Scientist: The surface our nanobody covers is a mostly helical patch of bacterial small ribosomal subunit protein bS20, with greasy side chains among charged and polar ones.

The target is: MPNLKSSKKRARQAIKRTAYNRYWRKTMKTYIKKARKAILAGNLEEARKLVYDAQRMIDKVASKGVIHKREAARRKSRIMGMLAKAEKSMAQTQE

The starting nanobody is: DVQLVESGGGLVQAGGSLRLSCAASGFTINDYAMYWGRQAPGKGREWVSGIYRGTNRAAYASSVKGRFTISRDNAKNTLYLQMNNLKPEDTALYYCVKYSSYYNSGTGLYEFFNYWGQGTQVTVSS

Modelled complex:
Amino acid sequence: MPNLKSSKKRARQAIKRTAYNRYWRKTMKTYIKKARKAILAGNLEEARKLVYDAQRMIDKVASKGVIHKREAARRKSRIMGMLAKAEKSMAQTQE
Amino acid sequence: DVQLVESGGGLVQAGGSLRLSCAASGFTINDYAMYWGRQAPGKGREWVSGIYRGTNRAAYASSVKGRFTISRDNAKNTLYLQMNNLKPEDTALYYCVKYSSYYNSGTGLYEFFNYWGQGTQVTVSS
Repeated sequence: MPNLKSSKKRARQAIKRTAYNRYWRKTMKTYIKKARKAILAGNLEEARKLVYDAQRMIDKVASKGVIHKREAARRKSRIMGMLAKAEKSMAQTQE
Repeated sequence: DVQLVESGGGLVQAGGSLRLSCAASGFTINDYAMYWGRQAPGKGREWVSGIYRGTNRAAYASSVKGRFTISRDNAKNTLYLQMNNLKPEDTALYYCVKYSSYYNSGTGLYEFFNYWGQGTQVTVSS
């Protein structure tokens, strides 16, 4: 039979860890959403600032162990890539 | 057909003012984000000011904030740029842009398609 006290402790710690992770994931997603909205609105000066802020928040959330470094790299790459595409569309004739 | 026709450019002394117009056809201006861009000789295109779709909310490049005002007149389907306190570094070809995006569900990525006017020349003498 599993140790009941050890199982109850693990359950309480899982609840705390889940709430901590949810908070930081939500915070990170808010920063990413703000950056995405600025890119979609065509406000690329503000978007550059917000993408910078999102990158730093993604790294902060990864440093807390809430997301793996591979996920952090993917999220940064996606938002940076989205900004780069939008900036390219402004610098070039439509393709 | 999407068409954007800019007007209102010209030669002006530093400190002066101009109002640019962009008459749009082929789409409803309020349904899209719109912006003004400019291109100075020998330089790349620069975003100047934008207005969000469906609202009067606007944003400005730091170099023009406080001096330029973007607006739109939905009844005339026309975008405007009021330019005050003009400086020689504002000299450029100014063009309006219909800012379009498309979500490609196959790649999970946004693609961007912009439509450009021919532009109107603004020249600011010192």

Colleague: All the structures and binding effects here are computed, not measured. Numbering runs sequentially along each chain, with no antibody scheme. Every swap is made in the nanobody, on the best version so far, which I call the working design.

Scientist: The first trial is Y52->R, in CDR2, where the tyrosine rests against target A41. Does it leave binding unchanged?

Colleague: Yes, predicted binding is about the same, so the tyrosine stays. Arginine also reaches A41, perhaps because its long hydrocarbon stem can stand in for the ring.

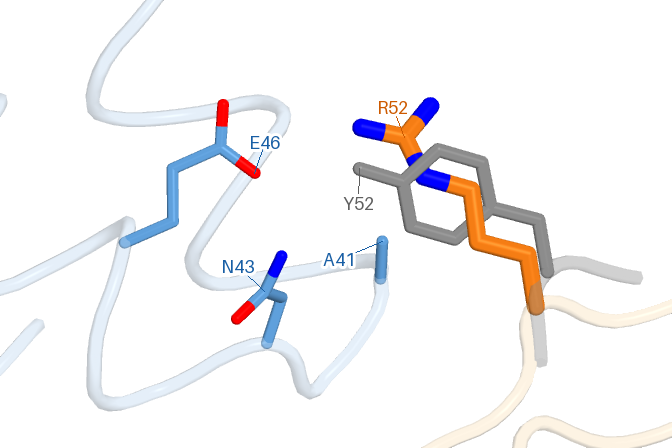
Y52->R near target A41, N43 and E46, with the old side chain gray, the new one orange and target residues blue. In every panel, a dashed line is a polar contact in that particular model; some don't hold up in repeat predictions, and the text doesn't count them.

Scientist: In CDR3, Y99 hydrogen-bonds to the target's I39 backbone and lies against I39, L40, A41, G42 and M90, while S105 has no steady contact. Is binding impaired by Y99->L/S105->D?

Colleague: Yes, the prediction is weaker binding, with no reliable bound arrangement. Leucine is greasy but shorter and cannot form that side-chain hydrogen bond, a plausible cause, though the aspartate may contribute.

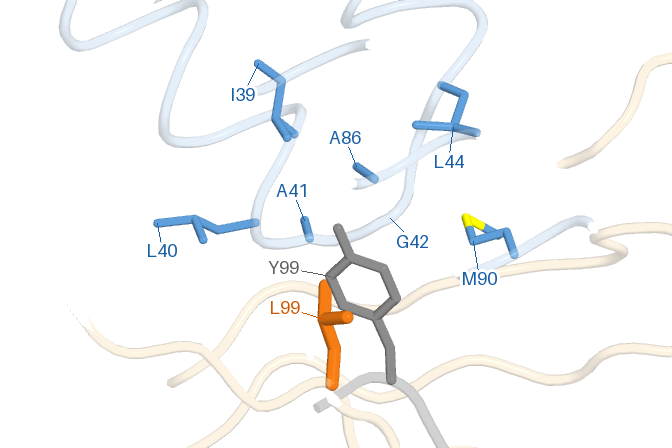
Y99->L among target I39 to G42, L44, A86 and M90.

Scientist: Y99->N/G108->S changes the same tyrosine and a CDR3 glycine whose backbone hydrogen-bonds to target R78. Is that deleterious?

Colleague: Yes, it is predicted to be, and the complex becomes uncertain. Asparagine can hydrogen-bond but probably lacks the reach and surface of tyrosine. The serine's share can't be separated out.

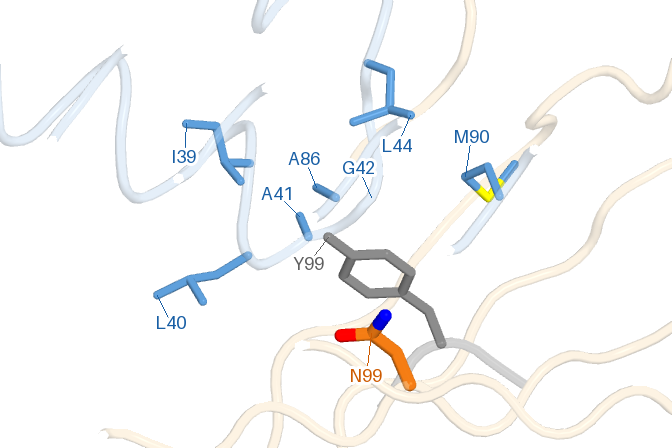
Y99->N beside target I39 to G42, L44, A86 and M90.

Scientist: E111, in CDR3, forms a salt bridge with target K85. Is the E111->L variant worse than the working design?

Colleague: No, their computed binding is comparable, and we keep the glutamate. Leucine finds no lasting contact, so the bridge seems dispensable, perhaps because water competes for both charges.

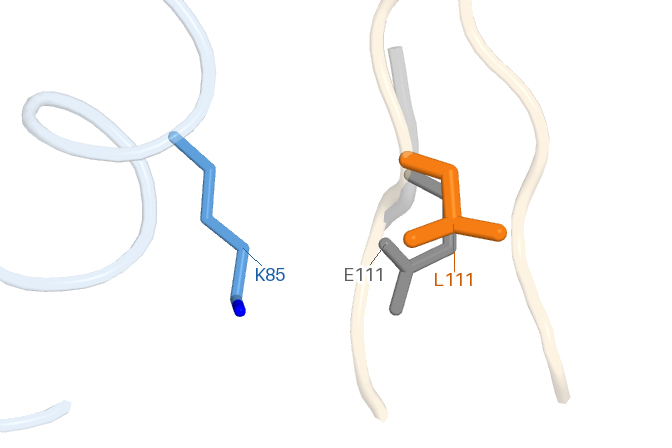
E111->L next to target K85.

Scientist: N104, also in CDR3, has no steady contact with the target. Does the nanobody bind better with N104->D?

Colleague: No, it is expected to bind about the same, so the starting design stands. The aspartate makes no steady contact either. Elsewhere, the backbone of binder Y110 gains a hydrogen bond to target K85 while G108 loses its own to R78, possibly an even trade.

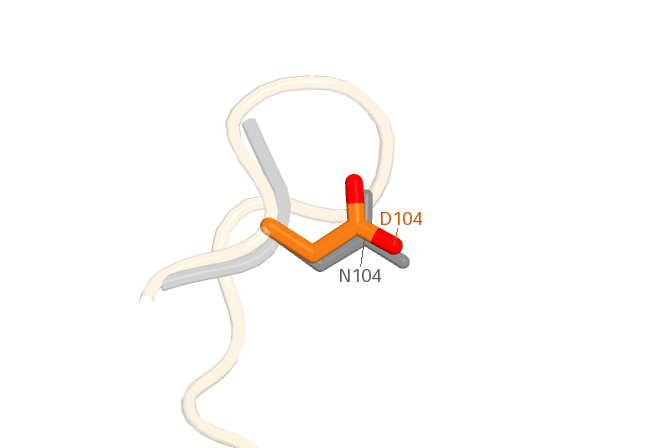
N104->D, with no target residue close enough to be drawn.

Scientist: A33 in CDR1 touches target A41, and Y115 in CDR3 touches target Q94. Does A33->G/Y115->N leave binding unchanged?

Colleague: Yes, essentially unchanged in the prediction, and the pair is set aside. Glycine only grazes A41, asparagine has no stable partner, and the same exchange of backbone bonds appears. Both original contacts look peripheral.

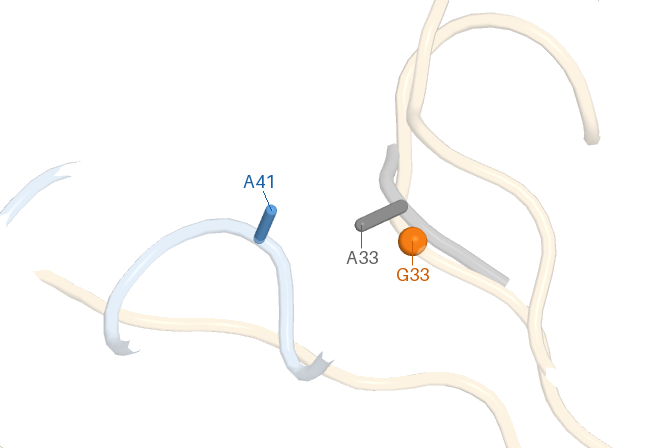
A33->G opposite target A41.

Scientist: Y99->D/Y110->S replaces the tyrosine bonded to target I39 and another CDR3 tyrosine lying against target L40 and M82. Is binding impaired?

Colleague: Yes, modelled binding drops, and no convincing complex emerges. Small polar residues probably cover these greasy surfaces poorly, and burying a charge is costly. Either swap could be responsible.

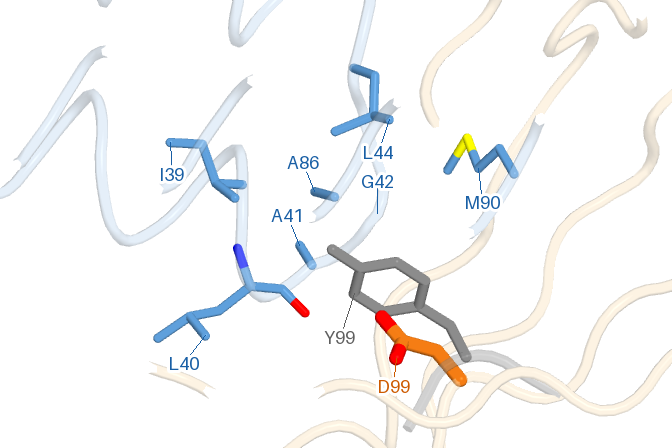
Y99->D, laid onto the earlier design's pose, with target I39 to G42, L44, A86 and M90.

Scientist: Y52 contacts target A41, and S101 in CDR3 only brushes target L40. Is Y52->F/S101->P deleterious?

Colleague: No, it is predicted to be advantageous, and this becomes the working design. Phenylalanine settles against target N43 and proline against L40, although binder A33 lets go of A41 and F112 of L40. Proline's nonpolar ring should suit leucine and may stiffen the loop, but neither swap can claim the gain alone.

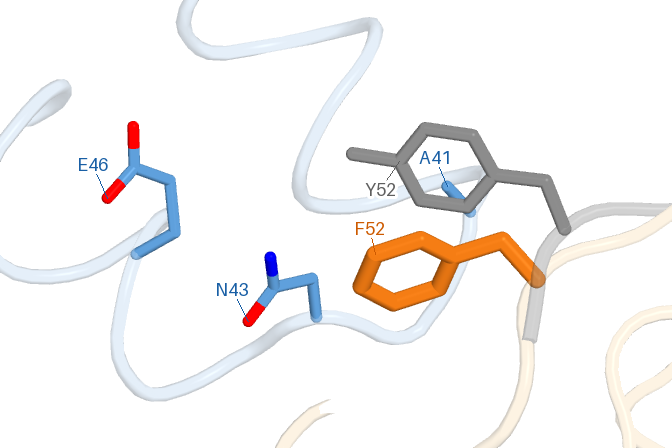
Y52->F near target A41, N43 and E46.

Scientist: In CDR3, F112 nestles against target I39, M82, K85 and A86, and N114 hydrogen-bonds to target S89. Is F112->I/N114->D worse than the working design?

Colleague: Yes, its predicted binding is far worse, with no trustworthy placement on the target. Branched isoleucine may not fill the space of a flat ring, and aspartate trades a hydrogen-bond donor for a charge. Both could matter.

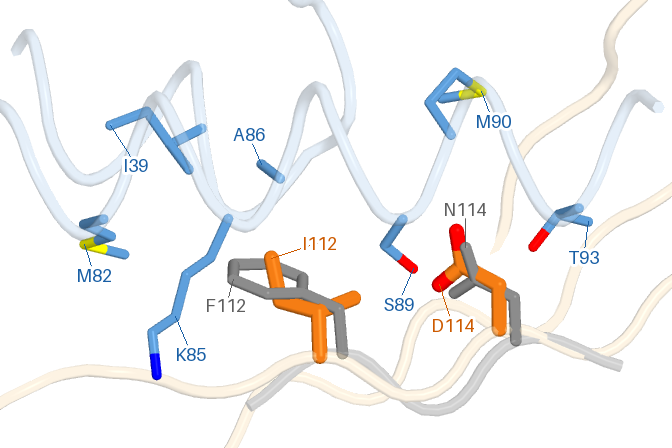
F112->I/N114->D with target I39, M82, K85, A86, S89, M90 and T93.

Scientist: G108->Y/E111->Q alters the glycine bonded to target R78 and the glutamate paired with target K85. Does the nanobody bind better?

Colleague: No, worse by the prediction. Neither new residue holds a contact, and binder F112 shifts from target M82 toward S89. Losing the salt bridge was tolerated earlier, so I suspect the bulky tyrosine disturbs the loop, though that swap isn't isolated.

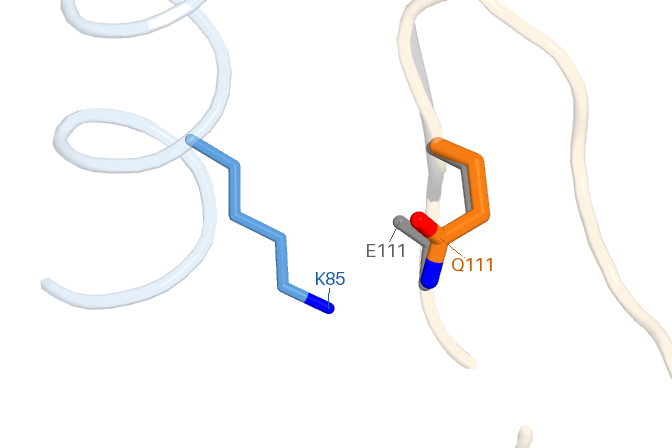
E111->Q next to target K85.

Scientist: A59, in CDR2, just skims target N43. Y99 still bonds to the target's I39 backbone and touches L40, A41, G42 and M90. Does A59->G/Y99->Q leave binding unchanged?

Colleague: No, computed binding falls sharply, and the bound arrangement is unclear. Flexible glutamine probably can't reproduce a rigid ring tipped with a hydroxyl. Every Y99 replacement so far fares worse, although each comes with a second swap.

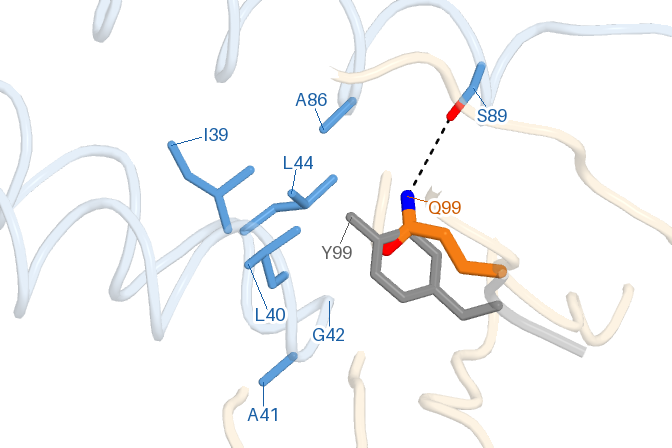
Y99->Q among target I39 to G42, L44, A86 and S89.

Scientist: Y35 in CDR1 leans on target M90, and L109 in CDR3 lightly touches target R78 and K85. Is binding impaired by Y35->V/L109->H?

Colleague: No, it is predicted to be preserved, and the working design stays. Valine only grazes target G42 and M90, and histidine is as marginal as leucine. New hydrogen bonds from framework W47 and S62 to target G42 and E45 may compensate.

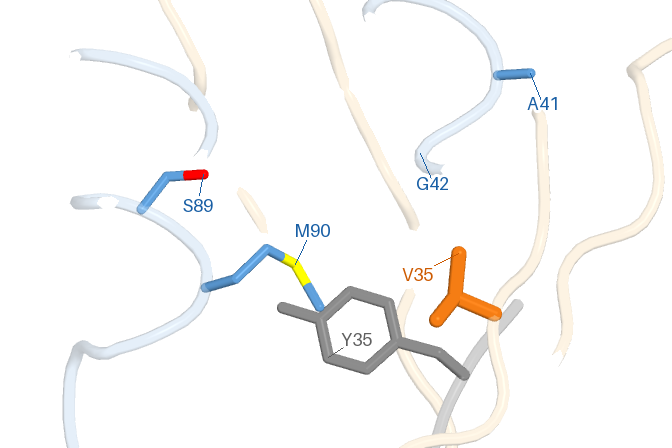
Y35->V near target A41, G42, S89 and M90.

Scientist: N114->T changes just the asparagine that hydrogen-bonds to target S89. Is it deleterious?

Colleague: No, the predictions make it strongly advantageous, and we carry it forward. Threonine hydrogen-bonds to the S89 backbone and fits against S89 and M90, probably because it offers a hydroxyl and a methyl together. Binder Y35 also gains a bond to the target's G42 backbone, Y99 moves from target L40 to A86, and F112 regains L40.

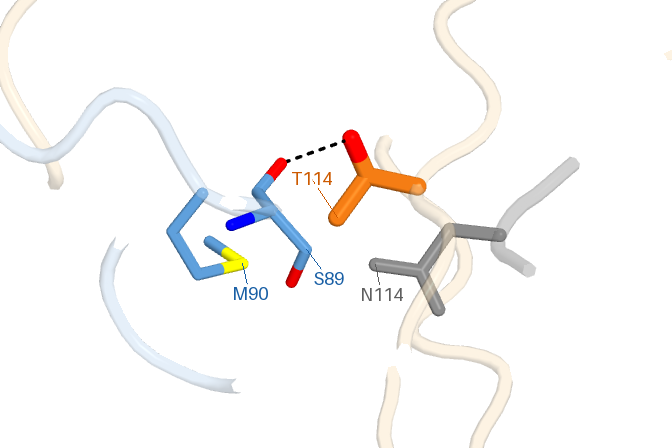
N114->T against target S89 and M90.

Scientist: F112 now touches target I39, L40, M82, K85 and A86, while its neighbor F113 hardly reaches target S89. Is F112->A/F113->Y worse than the working design?

Colleague: Yes, it is expected to bind far worse, and no dependable complex forms in the prediction. Alanine would leave that greasy patch uncovered. This fits the earlier isoleucine result, though both trials include another swap.

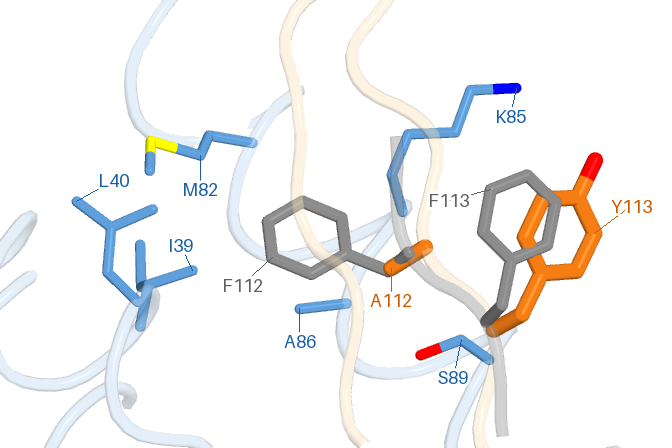
F112->A/F113->Y with target I39, L40, M82, K85, A86 and S89.

Scientist: Neither A58 in CDR2 nor N104 in CDR3 steadily touches the target. Does the nanobody bind better with A58->T/N104->D?

Colleague: Yes, predicted binding is better, making this the working design. Neither new residue holds a contact, but binder R53 gains a backbone-to-backbone hydrogen bond with target A41. N104->D alone was neutral in the starting design, so threonine may help position CDR2, but direct contacts don't explain the gain.

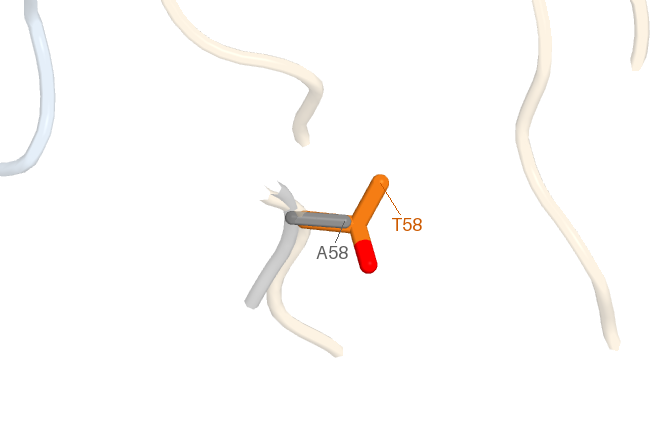
A58->T, with no target residue close enough to be drawn.

Scientist: Besides that backbone bond, R53 in CDR2 lies against target L40 and A41. Does R53->W leave binding unchanged?

Colleague: Yes, modelled binding is about the same, so arginine stays. Tryptophan loses L40 but keeps the A41 contact and the backbone bond, which presumably depends little on the side chain.

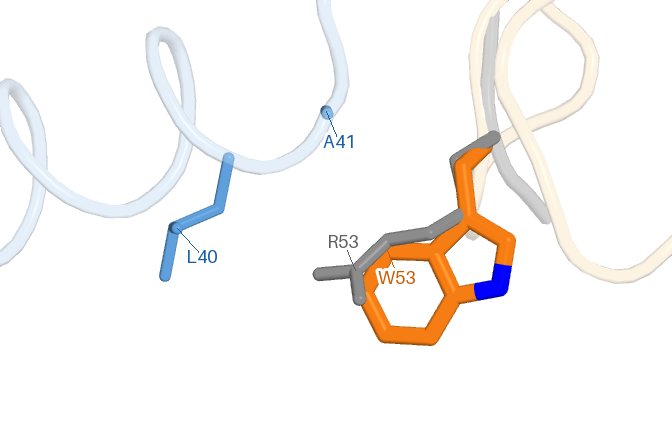
R53->W beside target L40 and A41.

Scientist: Which design comes out best overall?

Colleague: The one carrying Y52->F/A58->T/S101->P/N104->D/N114->T. It is predicted to bind far better than the start, with moderate confidence in the interface.

Its sequence is: DVQLVESGGGLVQAGGSLRLSCAASGFTINDYAMYWGRQAPGKGREWVSGIFRGTNRTAYASSVKGRFTISRDNAKNTLYLQMNNLKPEDTALYYCVKYSPYYDSGTGLYEFFTYWGQGTQVTVSS

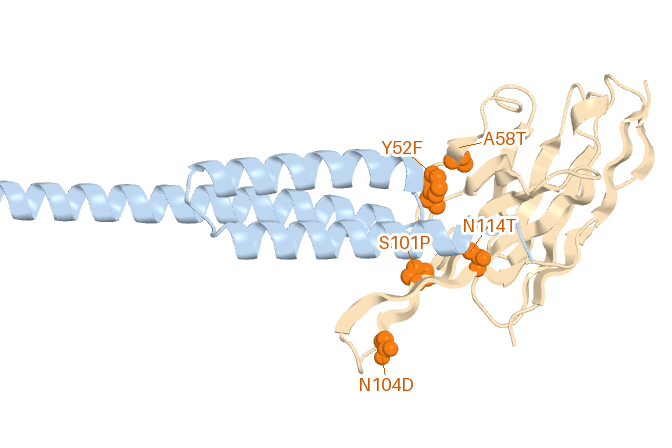
The final complex, target pale blue and nanobody pale orange, with side chains that differ from the start as orange spheres.

Scientist: So what does this target want from a binder?

Colleague: The predictions favor aromatic cover for its greasy surface, anchored by hydrogen bonds to its backbone. Binder Y99 supplies a ring over target G42 and A86 and a bond to I39. F112 covers target I39, L40, M82, K85 and A86, with Y110 alongside on L40 and M82. At binder position 114, the best-supported gain is threonine, small and partly polar, against target S89. F52 near target N43 with P101 on L40 is favored as a pair, as is T58 with D104.

The salt bridge to target K85 seems optional, and binder positions 33, 35, 53, 109 and 115 tolerate the swaps tried. Avoid smaller or nonaromatic residues at 99 and 112, and be wary of shrinking Y110 or enlarging G108, remembering that those warnings all rest on paired swaps.